Minibinder design against microtubule-actin cross-linking factor 1

The target is microtubule-actin cross-linking factor 1 (isoforms 1/2/3/5).

Target sequence: GPGGHMANFDFDVWRKKYMRWMNHKKSRVMDFFRRIDKDQDGKITRQEFIDGILASKFPTTKLEMTAVADIFDRDGDGYIDYYEFVAALHP

Starting binder sequence: NRRERRLKARIARTMERIYNAYEQIDEVRRRMGSSRRARRIIRRLRARLAGLFAELASAQAQLAVVNAEIRRLRAAGLNPDDYD

All structures here are computed, as is every judgment that a mutation strengthens, weakens or preserves binding; nothing is measured.

1. With Glu16→Lys, Phe53→Glu and Leu56→Glu in place, predicted binding is far weaker than for the starting design, which remains the incumbent. There, Glu16 in the binder's first helix forms a salt bridge with target Arg28. In the second helix, Phe53 and Leu56 lie against target Tyr83, and Phe53 also covers target Ala87. The variant has no reliable placement on the target. Lysine facing arginine and carboxylates on a nonpolar patch are both plausible causes, and this round cannot separate them.

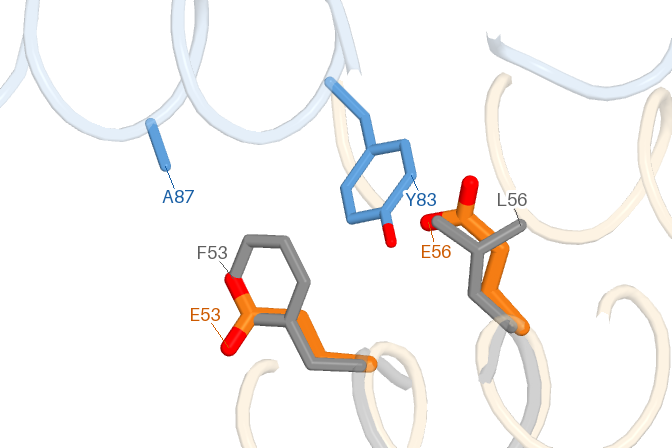
Phe53→Glu and Leu56→Glu overlaid on the earlier pose near target Tyr83 and Ala87, with old side chains in gray, new ones in orange and target residues in blue. Dashes in these pictures mark polar contacts in a single prediction; a bond that most other predictions lack is treated as absent in the text.

2. The predicted outcome of Glu16→Val is a large loss, and the incumbent stays. Valine cannot pair with target Arg28, and the model no longer settles on a bound arrangement. Because this mutation comes alone, it suggests that the salt bridge helps anchor the first helix.

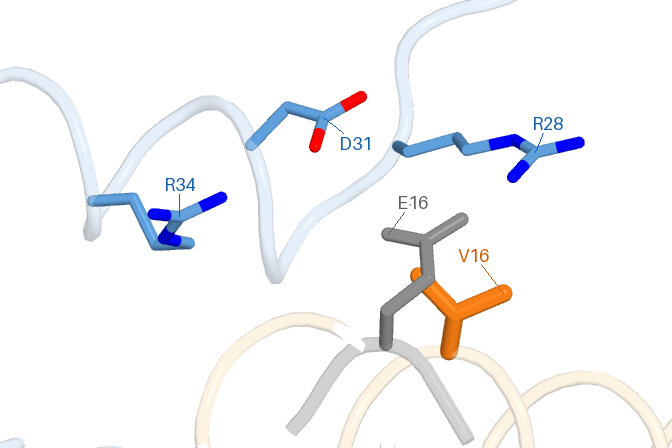
Glu16→Val with target Arg28, Asp31 and Arg34.

3. Applied to the incumbent, Gln60→Leu is predicted to favor binding, and it is carried forward. The glutamine, in the second helix, hydrogen-bonds to target Tyr83 and the backbone of target Asp41. Leucine gives up those bonds and nestles against Asp41, Gly42 and Tyr83. Elsewhere, binder Tyr22 loses touch with target Ala87, and binder Arg29 loses its hydrogen bond to the backbone of target Pro91. Nonpolar contact between the target's loop and its tyrosine ring appears to outweigh these losses.

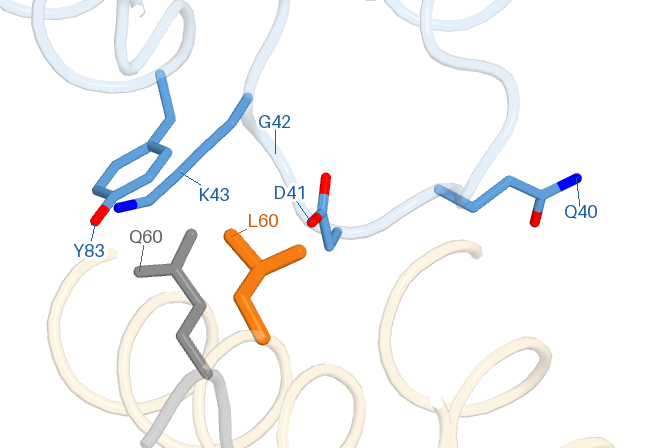
Gln60→Leu with target Gln40, Asp41, Gly42, Lys43 and Tyr83.

4. For Glu4→Gln, predicted binding holds about steady, and the mutation is not kept. Neither side chain makes lasting contact with the target from this spot near the start of the first helix, which probably explains why the charge matters little.

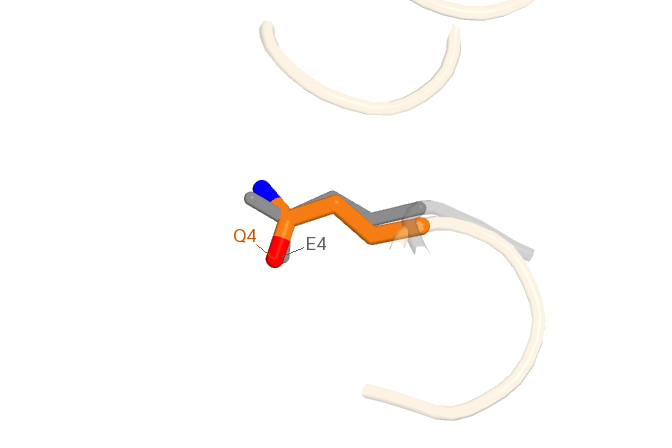
Glu4→Gln, with no target residue close enough to draw.

5. Tyr19→Gln with Arg46→Glu makes the binder bind far worse in the model, so both are dropped. In the incumbent, Tyr19 of the first helix rests on target Arg28 and Met30 and hydrogen-bonds to the backbone of target Val29 and Met30. Arg46 of the second helix bonds to the backbone of target His90 and Pro91. The variant cannot be placed with confidence. Glutamate cannot donate hydrogen bonds as arginine does, but either mutation could be responsible.

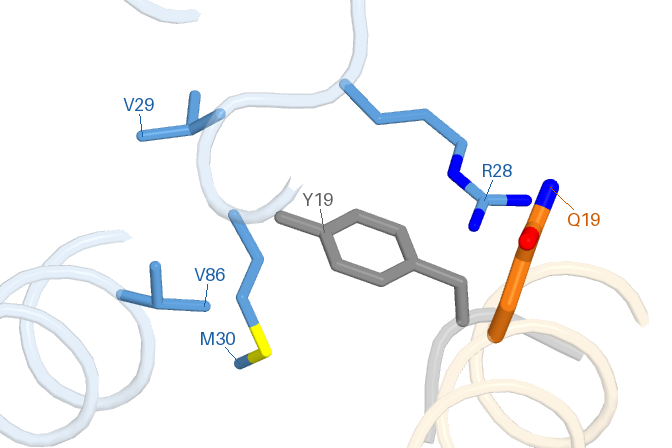
Tyr19→Gln overlaid on the earlier pose near target Arg28, Val29, Met30 and Val86.

6. With Arg46→Thr alone, binding is expected to be far weaker than for the incumbent, which stands. No dependable complex emerges. Threonine is uncharged and probably too short to reach the backbone of His90 and Pro91 at the end of the target chain, so the long, positive arginine appears to be an anchor in its own right.

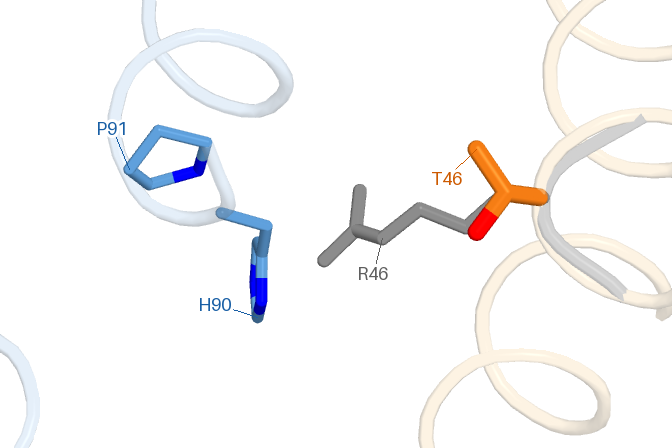
Arg46→Thr overlaid on the earlier pose near target His90 and Pro91.

7. The computed outcome of Ile11→Leu, Phe53→Tyr and Asn67→Ser is a large loss, and none is kept. In the incumbent, Ile11 only grazes target Gln40, and Asn67 only grazes target Asp39 and Asp41, while Phe53 sits against target Tyr83 and Ala87. The variant's position is uncertain. An added hydroxyl on the nonpolar patch is a reasonable suspect, though it is not tested alone.

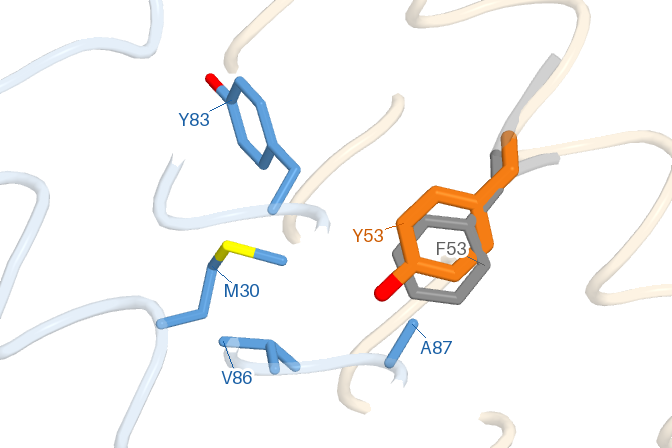
Phe53→Tyr with target Met30, Tyr83, Val86 and Ala87.

8. Applied to the incumbent, Glu16→Trp strongly disfavors predicted binding and is discarded. The salt bridge to target Arg28 goes, and with it any well-defined complex. Tryptophan can stack against arginine in principle, but here it rescues nothing, which suggests that the site needs charge more than bulk.

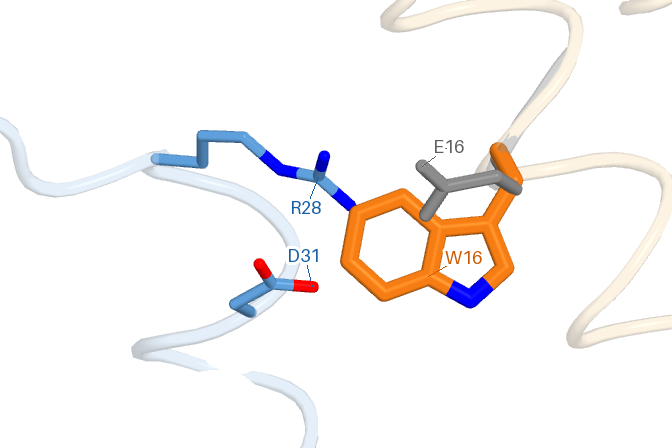
Glu16→Trp overlaid on the earlier pose near target Arg28 and Asp31.

9. For Tyr19→Glu, Tyr22→Asn and Leu60→Lys together, predicted binding deteriorates sharply, and the incumbent is unchanged. The mutations remove the binder's rings from target Arg28 and Met30 (Tyr19) and from target His90 (Tyr22), and put a charge where Leu60 meets target Asp41, Gly42 and Tyr83. The model finds no convincing fit. Making so much of the binding face polar may be the cause, but no single mutation can be blamed.

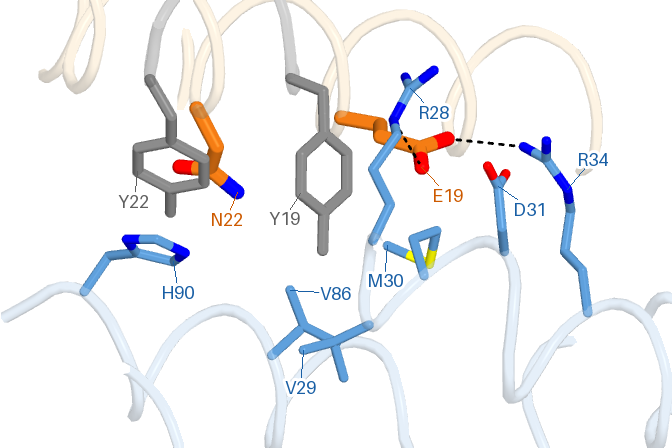
Tyr19→Glu and Tyr22→Asn with target residues including Arg28, Met30, Val86 and His90.

10. Asp26→Ala with Leu60→Phe makes the binder bind far better in the model, and this variant becomes the incumbent. Phe60 keeps leucine's contacts with target Asp41, Gly42 and Tyr83 and extends to target Gln40. Position 26, in the first helix, has no persistent target contact before or after. The larger ring may fill the site more fully, while alanine may steady the helix or help by removing a negative charge. The credit cannot be divided.

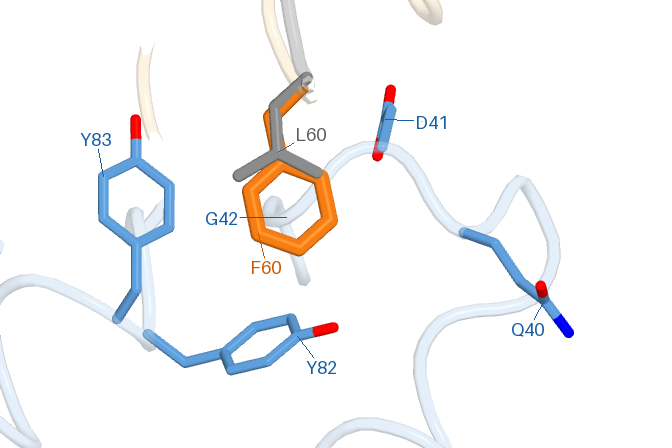
Leu60→Phe with target Gln40, Asp41, Gly42, Tyr82 and Tyr83.

11. With Lys8→Leu and Leu56→Phe in place, predicted binding is far weaker, and neither is retained. The incumbent's Lys8, in the first helix, leans on target Gln40, and its Leu56 fits against target Met30 and Tyr83. The variant does not dock reliably. Phenylalanine may crowd that space, or the loss of lysine beside an acidic target loop may be costly.

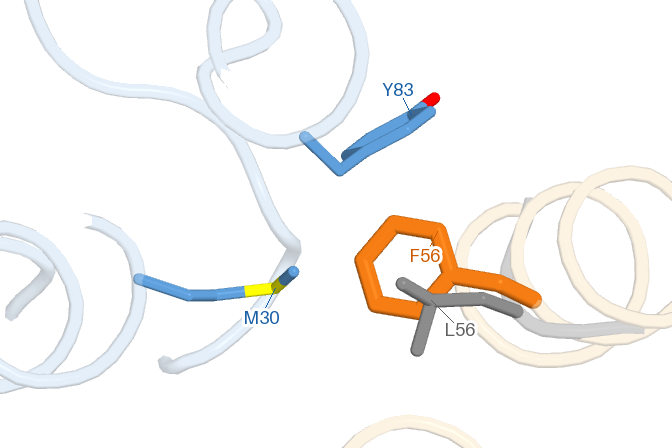
Leu56→Phe overlaid on the earlier pose near target Met30 and Tyr83.

12. The predicted outcome of Tyr22→Ser, Phe53→Met and Leu56→Val is a loss, so the incumbent stays. The binder shifts on the target. Ser22 merely brushes target Val86, Ala87 and His90, where tyrosine lay against His90. Met53 keeps target Tyr83 but trades Ala87 for Glu84, and Val56 keeps Tyr83 but loses Met30.

Binder Met15 gains target Tyr82 and Tyr83 while leaving Arg34, and binder Ile18 also reaches Tyr83. However, hydrogen bonds from binder Tyr19 to the target's Met30 backbone and from binder Arg46 to its His90 backbone disappear. The smaller side chains seem to let the binder slide into a poorer fit.

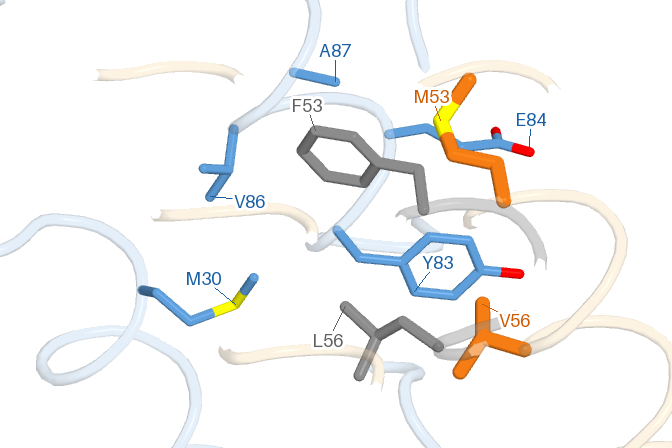
Phe53→Met and Leu56→Val with target Met30, Tyr83, Glu84, Val86 and Ala87.

13. Applied to the incumbent, Ala57→Tyr strongly disfavors binding in the prediction and is set aside. Both side chains touch target Tyr83 from the second helix, so the contacts do not explain the drop. There may be too little room for a ring here.

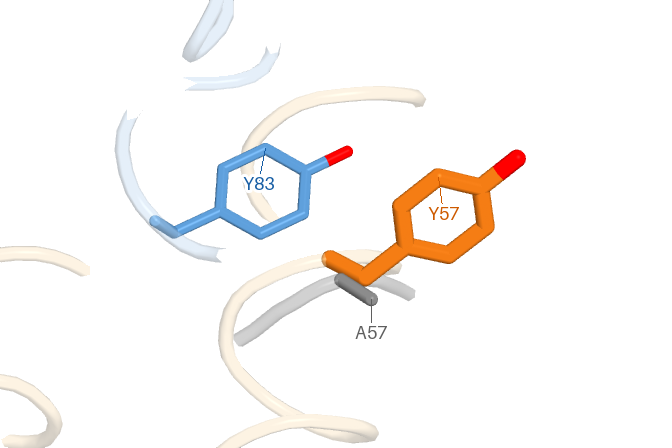
Ala57→Tyr with target Tyr83.

14. For Ala38→Gly with Phe60→Leu, computed binding deteriorates greatly, and the incumbent holds. Leu60 keeps target Asp41, Gly42 and Tyr83 but not Gln40. Binder Leu56 loses target Met30, binder Leu63 loses target Gln40, and binder Asn67 loses its hydrogen bond to the target's Asp39 backbone. Binder Glu16 also comes close to the like-charged target Asp31. Position 38 has no steady target contact either way, but glycine could loosen the second helix, so the loss cannot be assigned to leucine alone.

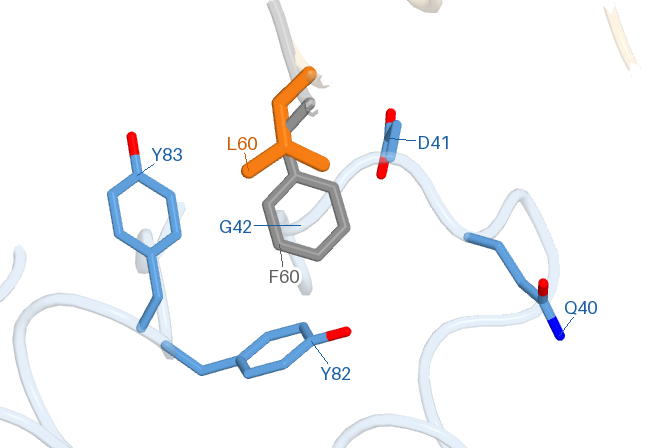
Phe60→Leu with target Gln40, Asp41, Gly42, Tyr82 and Tyr83.

15. Tyr19→Phe, Phe60→Met and Asn67→Met make the binder bind far worse in the model, and none is adopted. Phe19 lacks the hydroxyl available for bonding to the target's Met30 backbone. Met60 puts a flexible chain in place of the ring between target Gln40–Gly42 and Tyr83, and a methionine side chain cannot replace Asn67's bond to the target's Asp39 backbone. No trustworthy complex results, and the individual effects are unresolved.

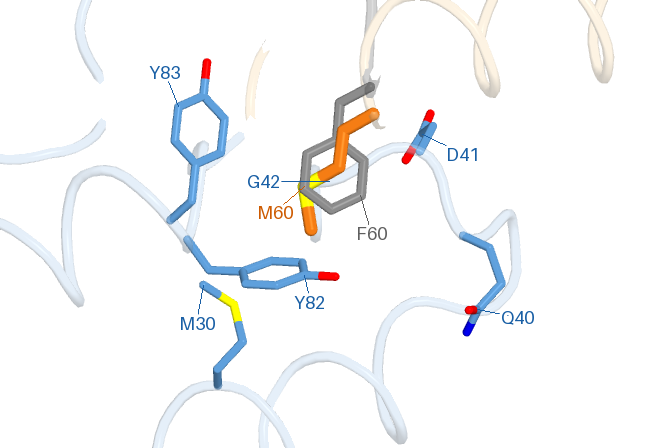
Phe60→Met with target residues including Gln40, Asp41, Gly42 and Tyr83.

16. With Glu4→Gln, Tyr19→Ser and Phe60→Leu in place, predicted binding is stronger, and this variant becomes the incumbent. Gln4 stays clear of the target. Ser19 only skims target Arg28, Met30 and Asp31, giving up tyrosine's close contact and backbone hydrogen bond. Leu60 touches target Asp41 and Tyr83 but no longer Gln40 or Gly42.

The binder also moves. Its Lys8 gains a hydrogen bond to the target's Asp39 backbone, and its Met15 gains target Tyr82, while its Glu16 approaches target Asp31. Binder Leu56, Ala57 and Leu63 lose target Met30, Tyr83 and Gln40, respectively. Glu4→Gln was neutral alone and Phe60→Leu was part of a loss in round 14, so a small residue at 19 may be letting the first helix reseat. Serine is not tested alone, however.

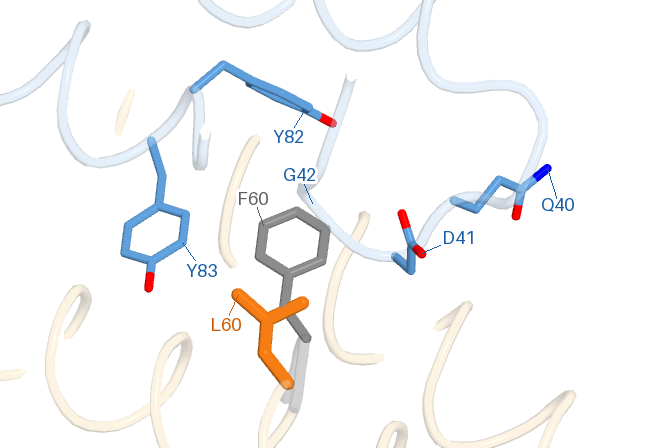
Phe60→Leu with target Gln40, Asp41, Gly42, Tyr82 and Tyr83.

17. The predicted outcome of Arg46→Tyr is a large loss, and the incumbent remains. Arginine still hydrogen-bonds to the target's His90 backbone in the shifted complex, and with tyrosine the binder has no clear placement. As with threonine, the missing positive, hydrogen-bonding tip is the likely reason, and a large side chain is apparently not enough.

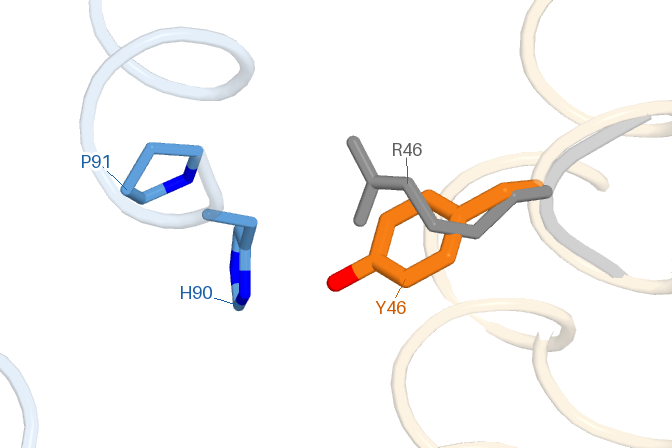
Arg46→Tyr overlaid on the earlier pose near target His90 and Pro91.

18. Applied to the incumbent, Glu16→Gln with Leu63→Gln strongly disfavors predicted binding, and both are dropped. Gln16 would relieve the repulsion from target Asp31 but forfeits the salt bridge to target Arg28. Gln63 makes polar a second-helix residue that rests on target Asp41. The complex is again poorly defined. This agrees with the other replacements of Glu16, although Leu63→Gln may contribute.

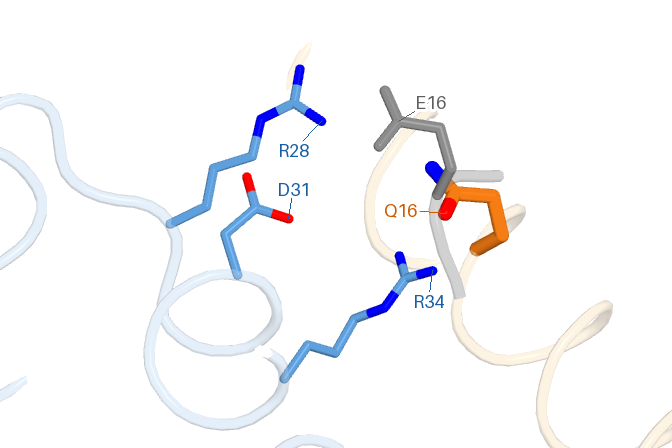
Glu16→Gln with target Arg28, Asp31 and Arg34.

The best design overall comes from round 16 and differs from the start by Glu4→Gln, Tyr19→Ser, Asp26→Ala and Gln60→Leu. It is predicted to bind far better than the starting design, with a confidently modelled interface.

Final binder sequence: NRRQRRLKARIARTMERISNAYEQIAEVRRRMGSSRRARRIIRRLRARLAGLFAELASALAQLAVVNAEIRRLRAAGLNPDDYD

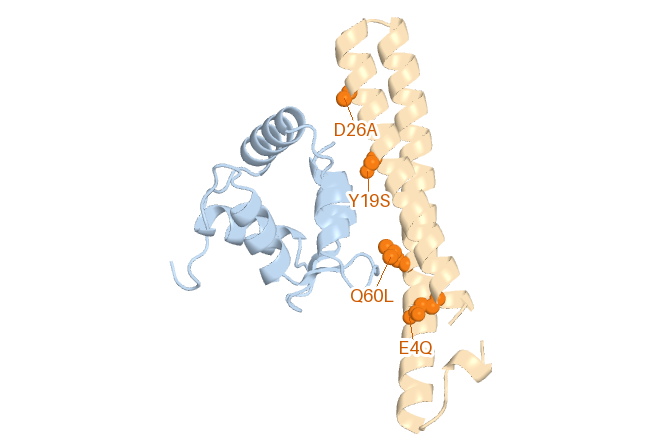
The whole final complex, with the target in pale blue, the binder in pale orange and side chains that differ from the start as orange spheres.

The predictions favor a binder with two charged anchors and a nonpolar face. Binder position 16 needs glutamate for target Arg28, even with target Asp31 nearby, and position 46 needs arginine for the backbone at target His90. Every variant replacing either fares far worse, including those with no other mutation. In the final complex, binder Glu23 also pairs with target Arg28, and binder Lys8 bonds to the target's Asp39 backbone.

The favored nonpolar face covers target Tyr83 and Met30. Binder Phe53, Leu56 and Leu60 meet Tyr83, binder Met15 and Ile18 meet Met30, binder Tyr22 meets target Val86 and His90, and binder Leu63 meets target Asp41. Position 60 prefers leucine to glutamine, and phenylalanine also serves well, depending on the other mutations. Position 19 can be as small as serine in the final setting, and position 4 accepts glutamate or glutamine.

The predictions argue against neutralizing either anchor or putting a bulky ring at 57. On weaker evidence from combined mutations, they also argue against adding charge to the nonpolar face, changing the size of Phe53 or Leu56, and placing glycine in the second helix.